Mutating a minibinder against an acyl carrier protein

The starting design is an 89-residue helical minibinder that lies with its first and fourth helices against a largely helical surface of an acyl carrier protein from Actinomycetota. All structures and binding outcomes described here are computational estimates, and none has been measured.

Target sequence: MADQFAPHRYVSSALAFVAPGVDPDDLDTDLGLTTGDLQYLAASISLASGIEISDRDALGLRTVRAIEEYLARHHR

Starting design: MSEMERELERNREIHKRLAKDPDFREFVEKIVEGRDKTAEEIIQEHRDELREKRKKAAERLGLDLTEEQLNLFYSIAFFRVMREIKASQ

Backbone model:
């Protein structure tokens, strides 16, 4: 069922936990995450989306836009 | 190898060991079974019991984690176990 592909929702939910002061609608500002928070974010989003985000790929995902584009690219 | 890459590897080893703890895994399987909730919603509902389970797992494994590290690495371990459960279906 593809009725639940909601990349912005996946990202917003995970960000509410690790970076509650960040506006998830601000697509282009660097999130400023520590290494551990980035690993949490990647693991949380991977679970919710079913799309694996490797730790190495996560290093390059520094904005909401980058994450959402990654998910769209790997959704297929 | 960059400092960030080394930190990622260290963190990965920690939450992999936590995710393999049988008592923790059994508990996660029970609270996830048949639920249509997000991981964060499940964690919120079971916050106190998860806190005890991750504390005991850290003690069993001899991991000396700060409270902040404990919360973070066990959340990651929970997500990995939950993903494995979903993938096994």
């Amino acid at each position: 069922m593809a009725d639940q592909f909601a990349p912005h929702r996946y990202v917003s939910s995970a960000l509410a936990f690790v970076a509650p002061g960040v506006d998830p609608d601000d697509l282009d500002t660097d999130l400023g995450l520590t290494t551990g928070d980035l690993q949490y974010l990647a693991a949380s989003i991977s679970l919710a989306s079913g799309i694996e985000i490797s730790d190495r790929d996560a290093l390059g995902l520094r904005t909401v836009r980058a994450i959402e584009e990654y998910l769209a690219r790997h959704h297929r | 190898m960059s400092e960030m890459e080394r930190e990622l590897e260290r963190n990965r080893e920690i939450h992999k060991r936590l995710a393999k703890d049988p008592d923790f895994r059994e508990f996660v399987e029970k609270i996830v079974e048949g639920r249509d909730k997000t991981a964060e919603e499940i964690i919120q509902e079971h916050r106190d019991e998860l806190r005890e389970k991750r504390k005991k797992a850290a003690e069993r494994l001899g991991l000396d984690l700060t409270e902040e590290q404990l919360n973070l690495f066990y959340s990651i371990a929970f997500f990995r176990v939950m993903r494995e459960i979903k993938a096994s279906q």

On binder helix 1, Met4 and Leu8 touch target Leu59, and Glu7 and Asn11 hydrogen-bond to target Thr35 and Gln39, respectively. Binder Glu5 forms a salt bridge with target Arg56, as binder Arg12 and Arg80 do with target Asp55. On helix 4, Leu72, Ser75, Ile76 and Phe79 gather around target Tyr40, while Glu40 of helix 3 hydrogen-bonds to target Ser44. Mutations are always in the binder, and each variant is made from and compared with the incumbent, the best design so far.

1. R12A/I43M is predicted to improve binding and becomes the incumbent. Shortening Arg12 on helix 1 removes its salt bridge to target Asp55, leaving an alanine that only grazes that residue and Gln39. Position 43, on helix 3, has no lasting target contact as either isoleucine or methionine, although binder Arg83 now reaches target Ser46. The salt bridge appears dispensable here, but neither mutation can be credited alone.

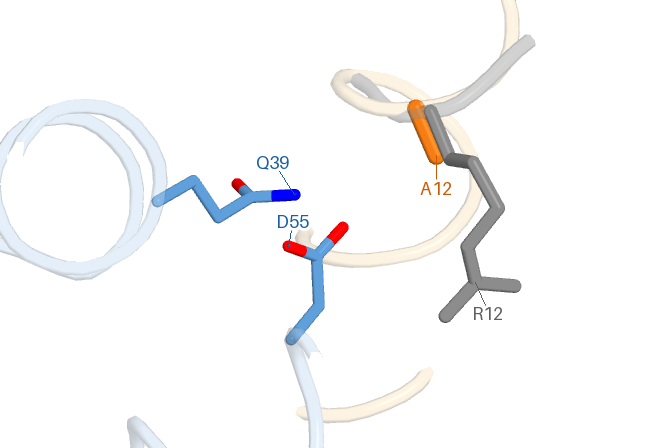
R12A beside target Gln39 and Asp55, with the old side chain gray, the new one orange and target residues blue. The close-ups each come from a single predicted structure, whose polar contacts are dashed; some don't hold up in repeat predictions, and the text doesn't count them.

2. With F79L, computed binding goes up, and the mutation is carried forward. On helix 4, Phe79 rests against target Tyr40, Ala43, Ser44 and Leu47; leucine keeps all of these except Leu47. A smaller, branched hydrophobic group may fit this patch more comfortably than a rigid ring.

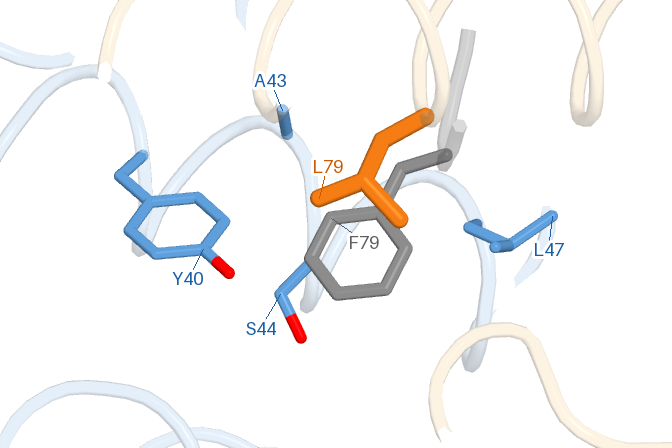
F79L with target Tyr40, Ala43, Ser44 and Leu47.

3. E7W/R80I scores far below the incumbent, and the model cannot place it reliably on the target. Glu7 on helix 1 hydrogen-bonds to target Thr35, whereas Arg80 on helix 4 has no persistent target contact in the incumbent. Exchanging a carboxylate for a bulky indole is thus the more obvious suspect, though an effect of R80I is not excluded.

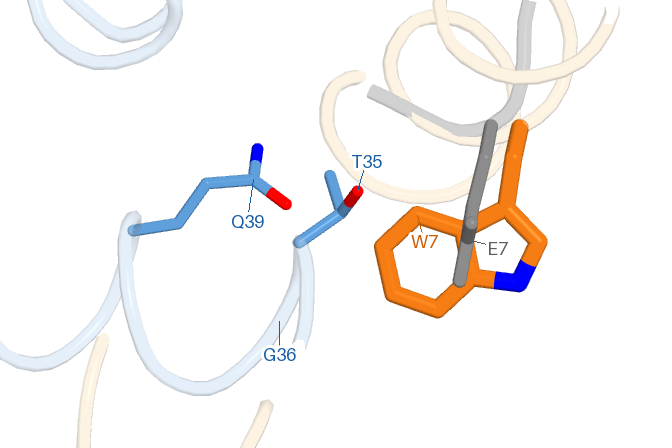
E7W laid onto the earlier design's pose, with target Thr35, Gly36 and Gln39.

4. E9Q/N11A is much less likely to bind, by the model, and its position on the target is uncertain. In the incumbent, these helix 1 residues supply a salt bridge from Glu9 to target Arg56 and a hydrogen bond from Asn11 to target Gln39. Glutamine lacks the charge and alanine the amide, so either loss could be responsible.

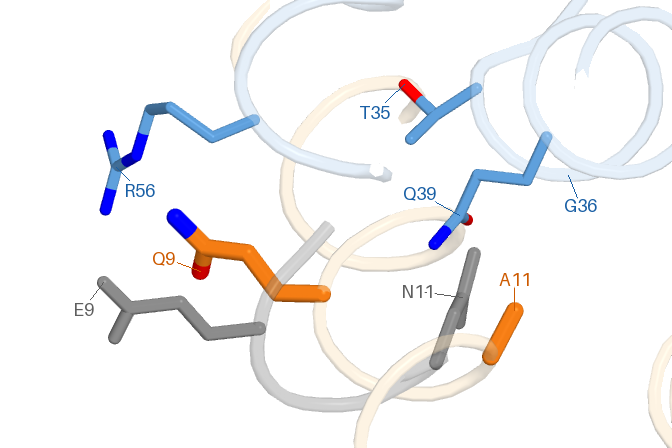
E9Q/N11A laid onto the earlier design's pose, with target Thr35, Gly36, Gln39 and Arg56.

5. N11H is predicted to impair binding and is discarded. Histidine preserves the hydrogen bond to target Gln39 and also presses against that residue, while binder Leu8 and Glu40 gain contacts. These changes do not explain the decline; perhaps the ring suits the space less well than asparagine's compact amide.

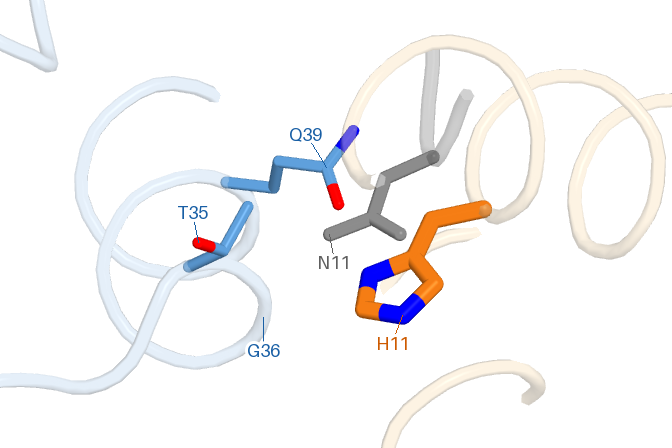
N11H with target Thr35, Gly36 and Gln39.

6. Computed binding goes down sharply for N11Q/I76T. Glutamine carries the same amide as asparagine on a longer arm, yet the hydrogen bond to target Gln39 disappears, and binder Glu7 no longer packs against target Thr35. Thr76 on helix 4 still touches target Gln39 and Tyr40, but offers less nonpolar surface than isoleucine. A misplaced amide and thinner packing may both contribute.

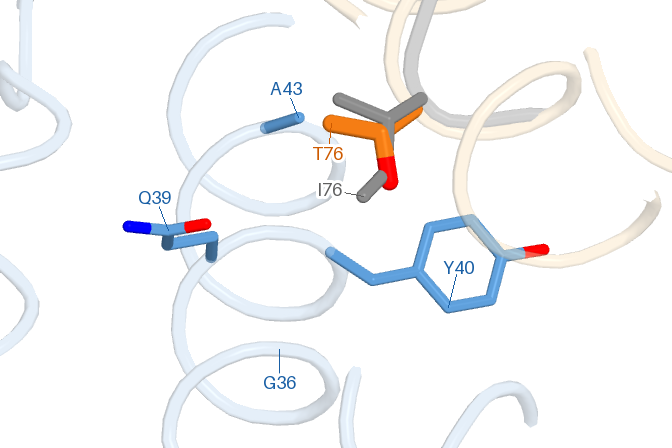
I76T with target Gly36, Gln39, Tyr40 and Ala43.

7. L72H/I76R scores far below the incumbent, with no dependable model of the complex. Leu72 covers target Gly36 and Tyr40, and Ile76, one turn along helix 4, covers Gln39 and Tyr40. Histidine and arginine put polar groups where aliphatic side chains met the tyrosine, probably disrupting this hydrophobic patch, although their separate effects are unknown.

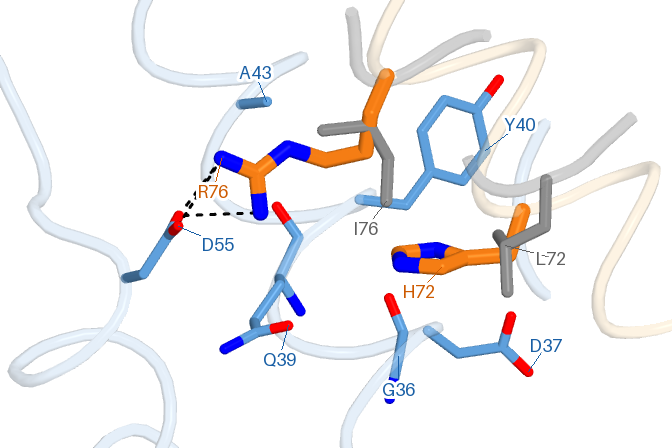
L72H/I76R with target Gly36, Asp37, Gln39, Tyr40, Ala43 and Asp55.

8. L8R is predicted to impair binding severely, leaving the binder without a settled position. Leu8 on helix 1 sits against target Asp55 and Leu59 and takes part in a backbone hydrogen bond with Gln39. Although Asp55 might seem to invite a positive charge, the result suggests that this site needs leucine's compact nonpolar shape.

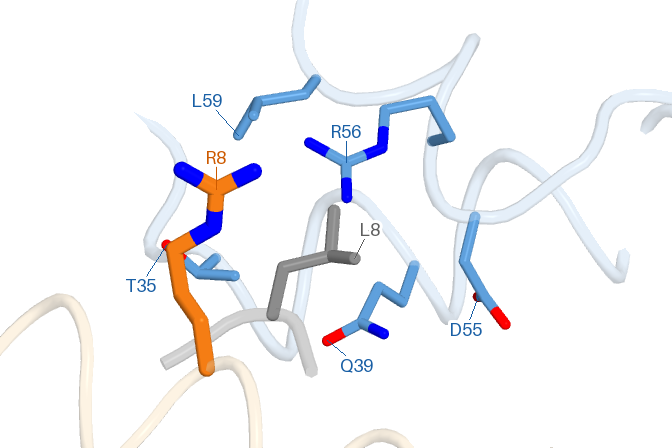
L8R laid onto the earlier design's pose, with target Thr35, Gln39, Asp55, Arg56 and Leu59.

9. For H15L/L79A, computed binding goes down steeply, and no reliable arrangement emerges. Leucine cannot reproduce the hydrogen bond from His15, on helix 1, to target Asp55. Alanine at 79 has little with which to cover target Tyr40, Ala43 and Ser44. Reducing this side chain may have gone too far, but the paired mutation prevents a firm conclusion.

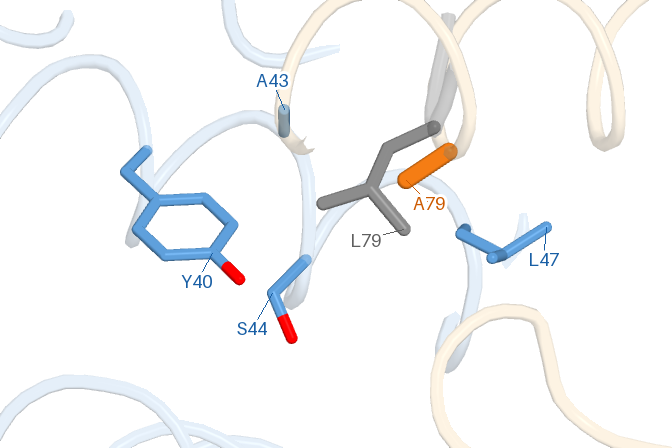
L79A laid onto the earlier design's pose, with target Tyr40, Ala43, Ser44 and Leu47.

10. A12Y scores below the incumbent. Despite its size, tyrosine only brushes target Gln39 and Asp55, just as alanine does. The ring adds no evident interaction, and the contacts leave the decline unexplained.

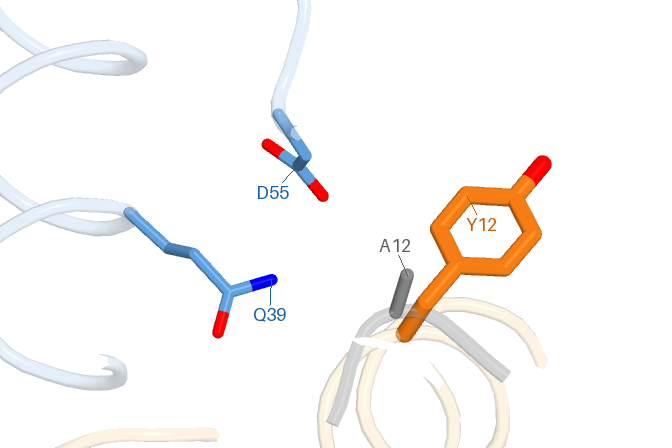
A12Y with target Gln39 and Asp55.

11. N11M makes the design far less likely to bind, by the model, which finds no convincing placement for it. Methionine cannot replace asparagine's hydrogen bond to target Gln39. Since histidine keeps that bond and incurs a smaller predicted penalty, both polarity and precise fit appear to matter at position 11.

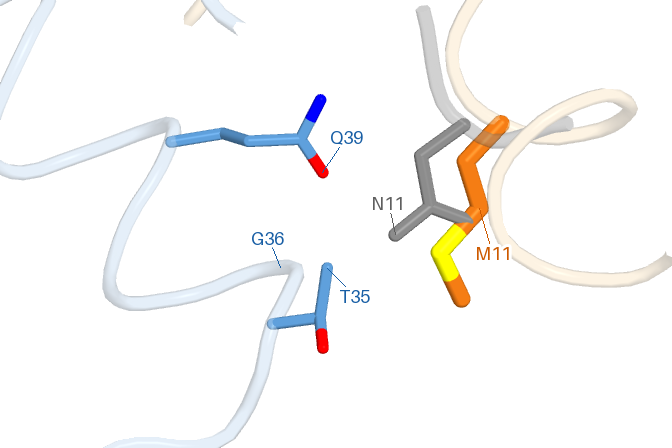
N11M laid onto the earlier design's pose, with target Thr35, Gly36 and Gln39.

12. F24I scores far above the incumbent and replaces it. Position 24 lies on helix 2, and neither side chain makes sustained contact with the target. Elsewhere, binder Leu8 gains packing against target Thr35 and Gln39, and binder Glu40 gains a hydrogen bond to target Ser44. The effect is presumably indirect, with isoleucine perhaps altering how the binder's helices settle together and present their interface residues.

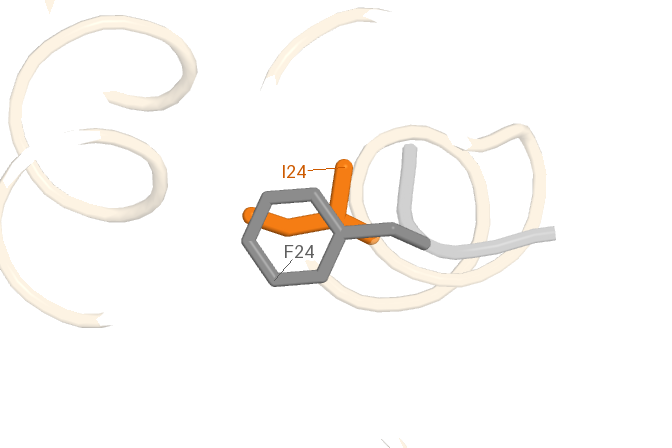
F24I, with no target residue close enough to be drawn.

13. L8H is predicted to impair binding greatly, and the modelled complex becomes unreliable. Leu8 now nestles among target Thr35, Gln39, Asp55 and Leu59, a space that a flat, polar imidazole probably fills poorly. Together with L8R, this points to a hydrophobic anchor, even though much of its surroundings is polar.

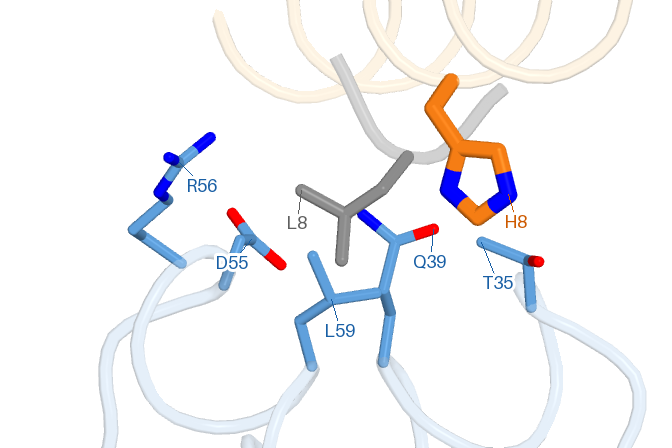
L8H laid onto the earlier design's pose, with target Thr35, Gln39, Asp55, Arg56 and Leu59.

14. A12R leaves computed binding essentially unchanged, so the incumbent stays. Where alanine simply touches target Asp55, arginine restores the original salt bridge. Binder His15, Glu40 and Ser75 gain contacts, but Leu8 loses its packing against target Thr35 and Gln39, and Glu5 leaves target Leu59. The gains and losses may roughly cancel.

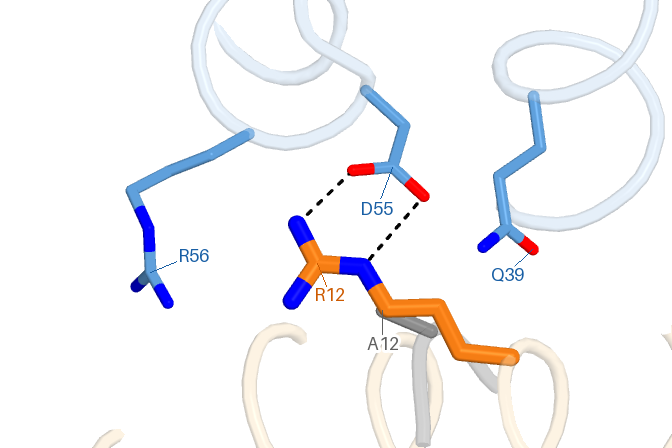
A12R with target Gln39, Asp55 and Arg56.

15. With E5Y/E40V, computed binding goes down a long way. On helix 1, Tyr5 keeps glutamate's contact with target Leu59 and adds packing and a hydrogen bond to Arg56. On helix 3, Val40 still touches target Phe17 but cannot hydrogen-bond to Ser44. Binder Leu8 also loses its hold on target Thr35 and Gln39. These losses may outweigh the tyrosine's new contacts, though the mutations are not tested separately.

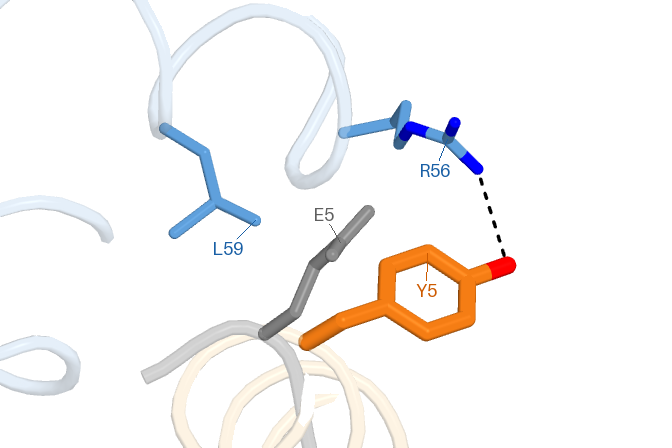
E5Y with target Arg56 and Leu59.

16. A12R/H15I is predicted to improve binding, and both mutations are kept. Arg12 again forms a salt bridge with target Asp55, while Ile15 gives up histidine's hydrogen bond to Asp55 and only skims Gln39. Binder Glu40 gains contact with target Tyr40, and Ser75 with Phe17, although Glu5, Leu8 and Arg80 each lose an interaction. Because A12R alone is neutral on the same incumbent, H15I makes the difference, at least alongside Arg12. Isoleucine may leave Asp55 freer to pair with the arginine.

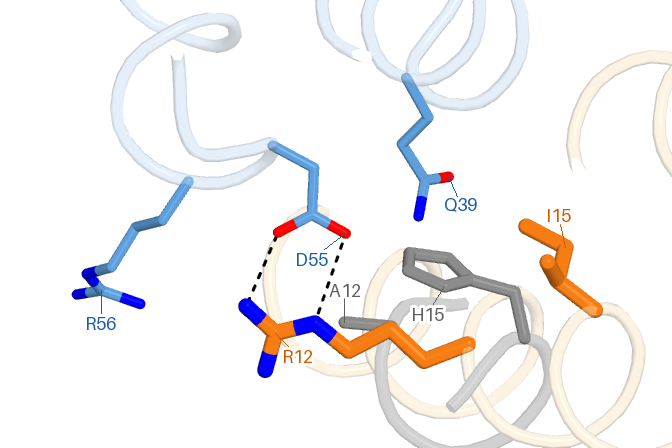
A12R/H15I with target Gln39, Asp55 and Arg56.

17. E5A scores far below the incumbent. Glu5 forms a salt bridge with target Arg56 in this design, whereas alanine makes no stable target contact. As the mutation is made alone, the lost charge pair is the most direct explanation.

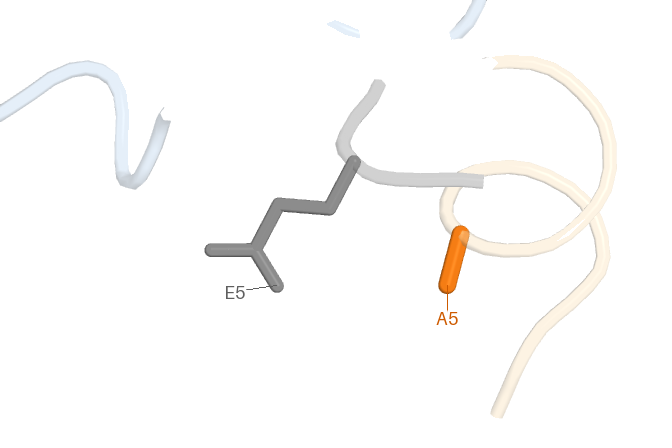
E5A with the old binder laid onto the new pose, and no target residue close enough to be drawn.

The best design overall is variant 16, which scores far above the start and has a confidently predicted interface. With Arg12 restored, its net mutations are H15I/F24I/I43M/F79L.

Final design: MSEMERELERNREIIKRLAKDPDIREFVEKIVEGRDKTAEEIMQEHRDELREKRKKAAERLGLDLTEEQLNLFYSIAFLRVMREIKASQ

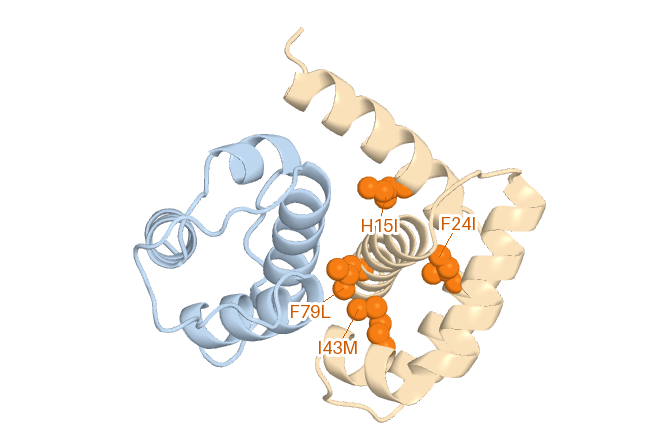
The final complex, with the target pale blue, the binder pale orange and side chains that differ from the start as orange spheres.

Against this target, the predictions favor aliphatic packing supported by well-placed polar groups. Binder Leu8 lies against target Gln39, Asp55 and Leu59, while binder Leu72, Ile76 and Leu79 surround target Tyr40, with leucine preferred to phenylalanine at 79. The favored polar partners are a short amide at 11 for target Gln39 and glutamate at 5 for target Arg56. Binder Glu7, facing target Thr35, and Glu40, facing target Tyr40 and Ser44, also seem worth keeping, although they are changed only in pairs. Arginine at 12 suits target Asp55 when accompanied by Ile15, and isoleucine is strongly favored over phenylalanine at 24, away from the interface.

The predictions argue against polar or charged residues at 8, larger side chains at 11, tyrosine at 12 and alanine at 5. With less certainty, they also discourage polar residues at 72 and 76 and alanine at 79. Added contacts alone are a poor guide to computed binding at this surface.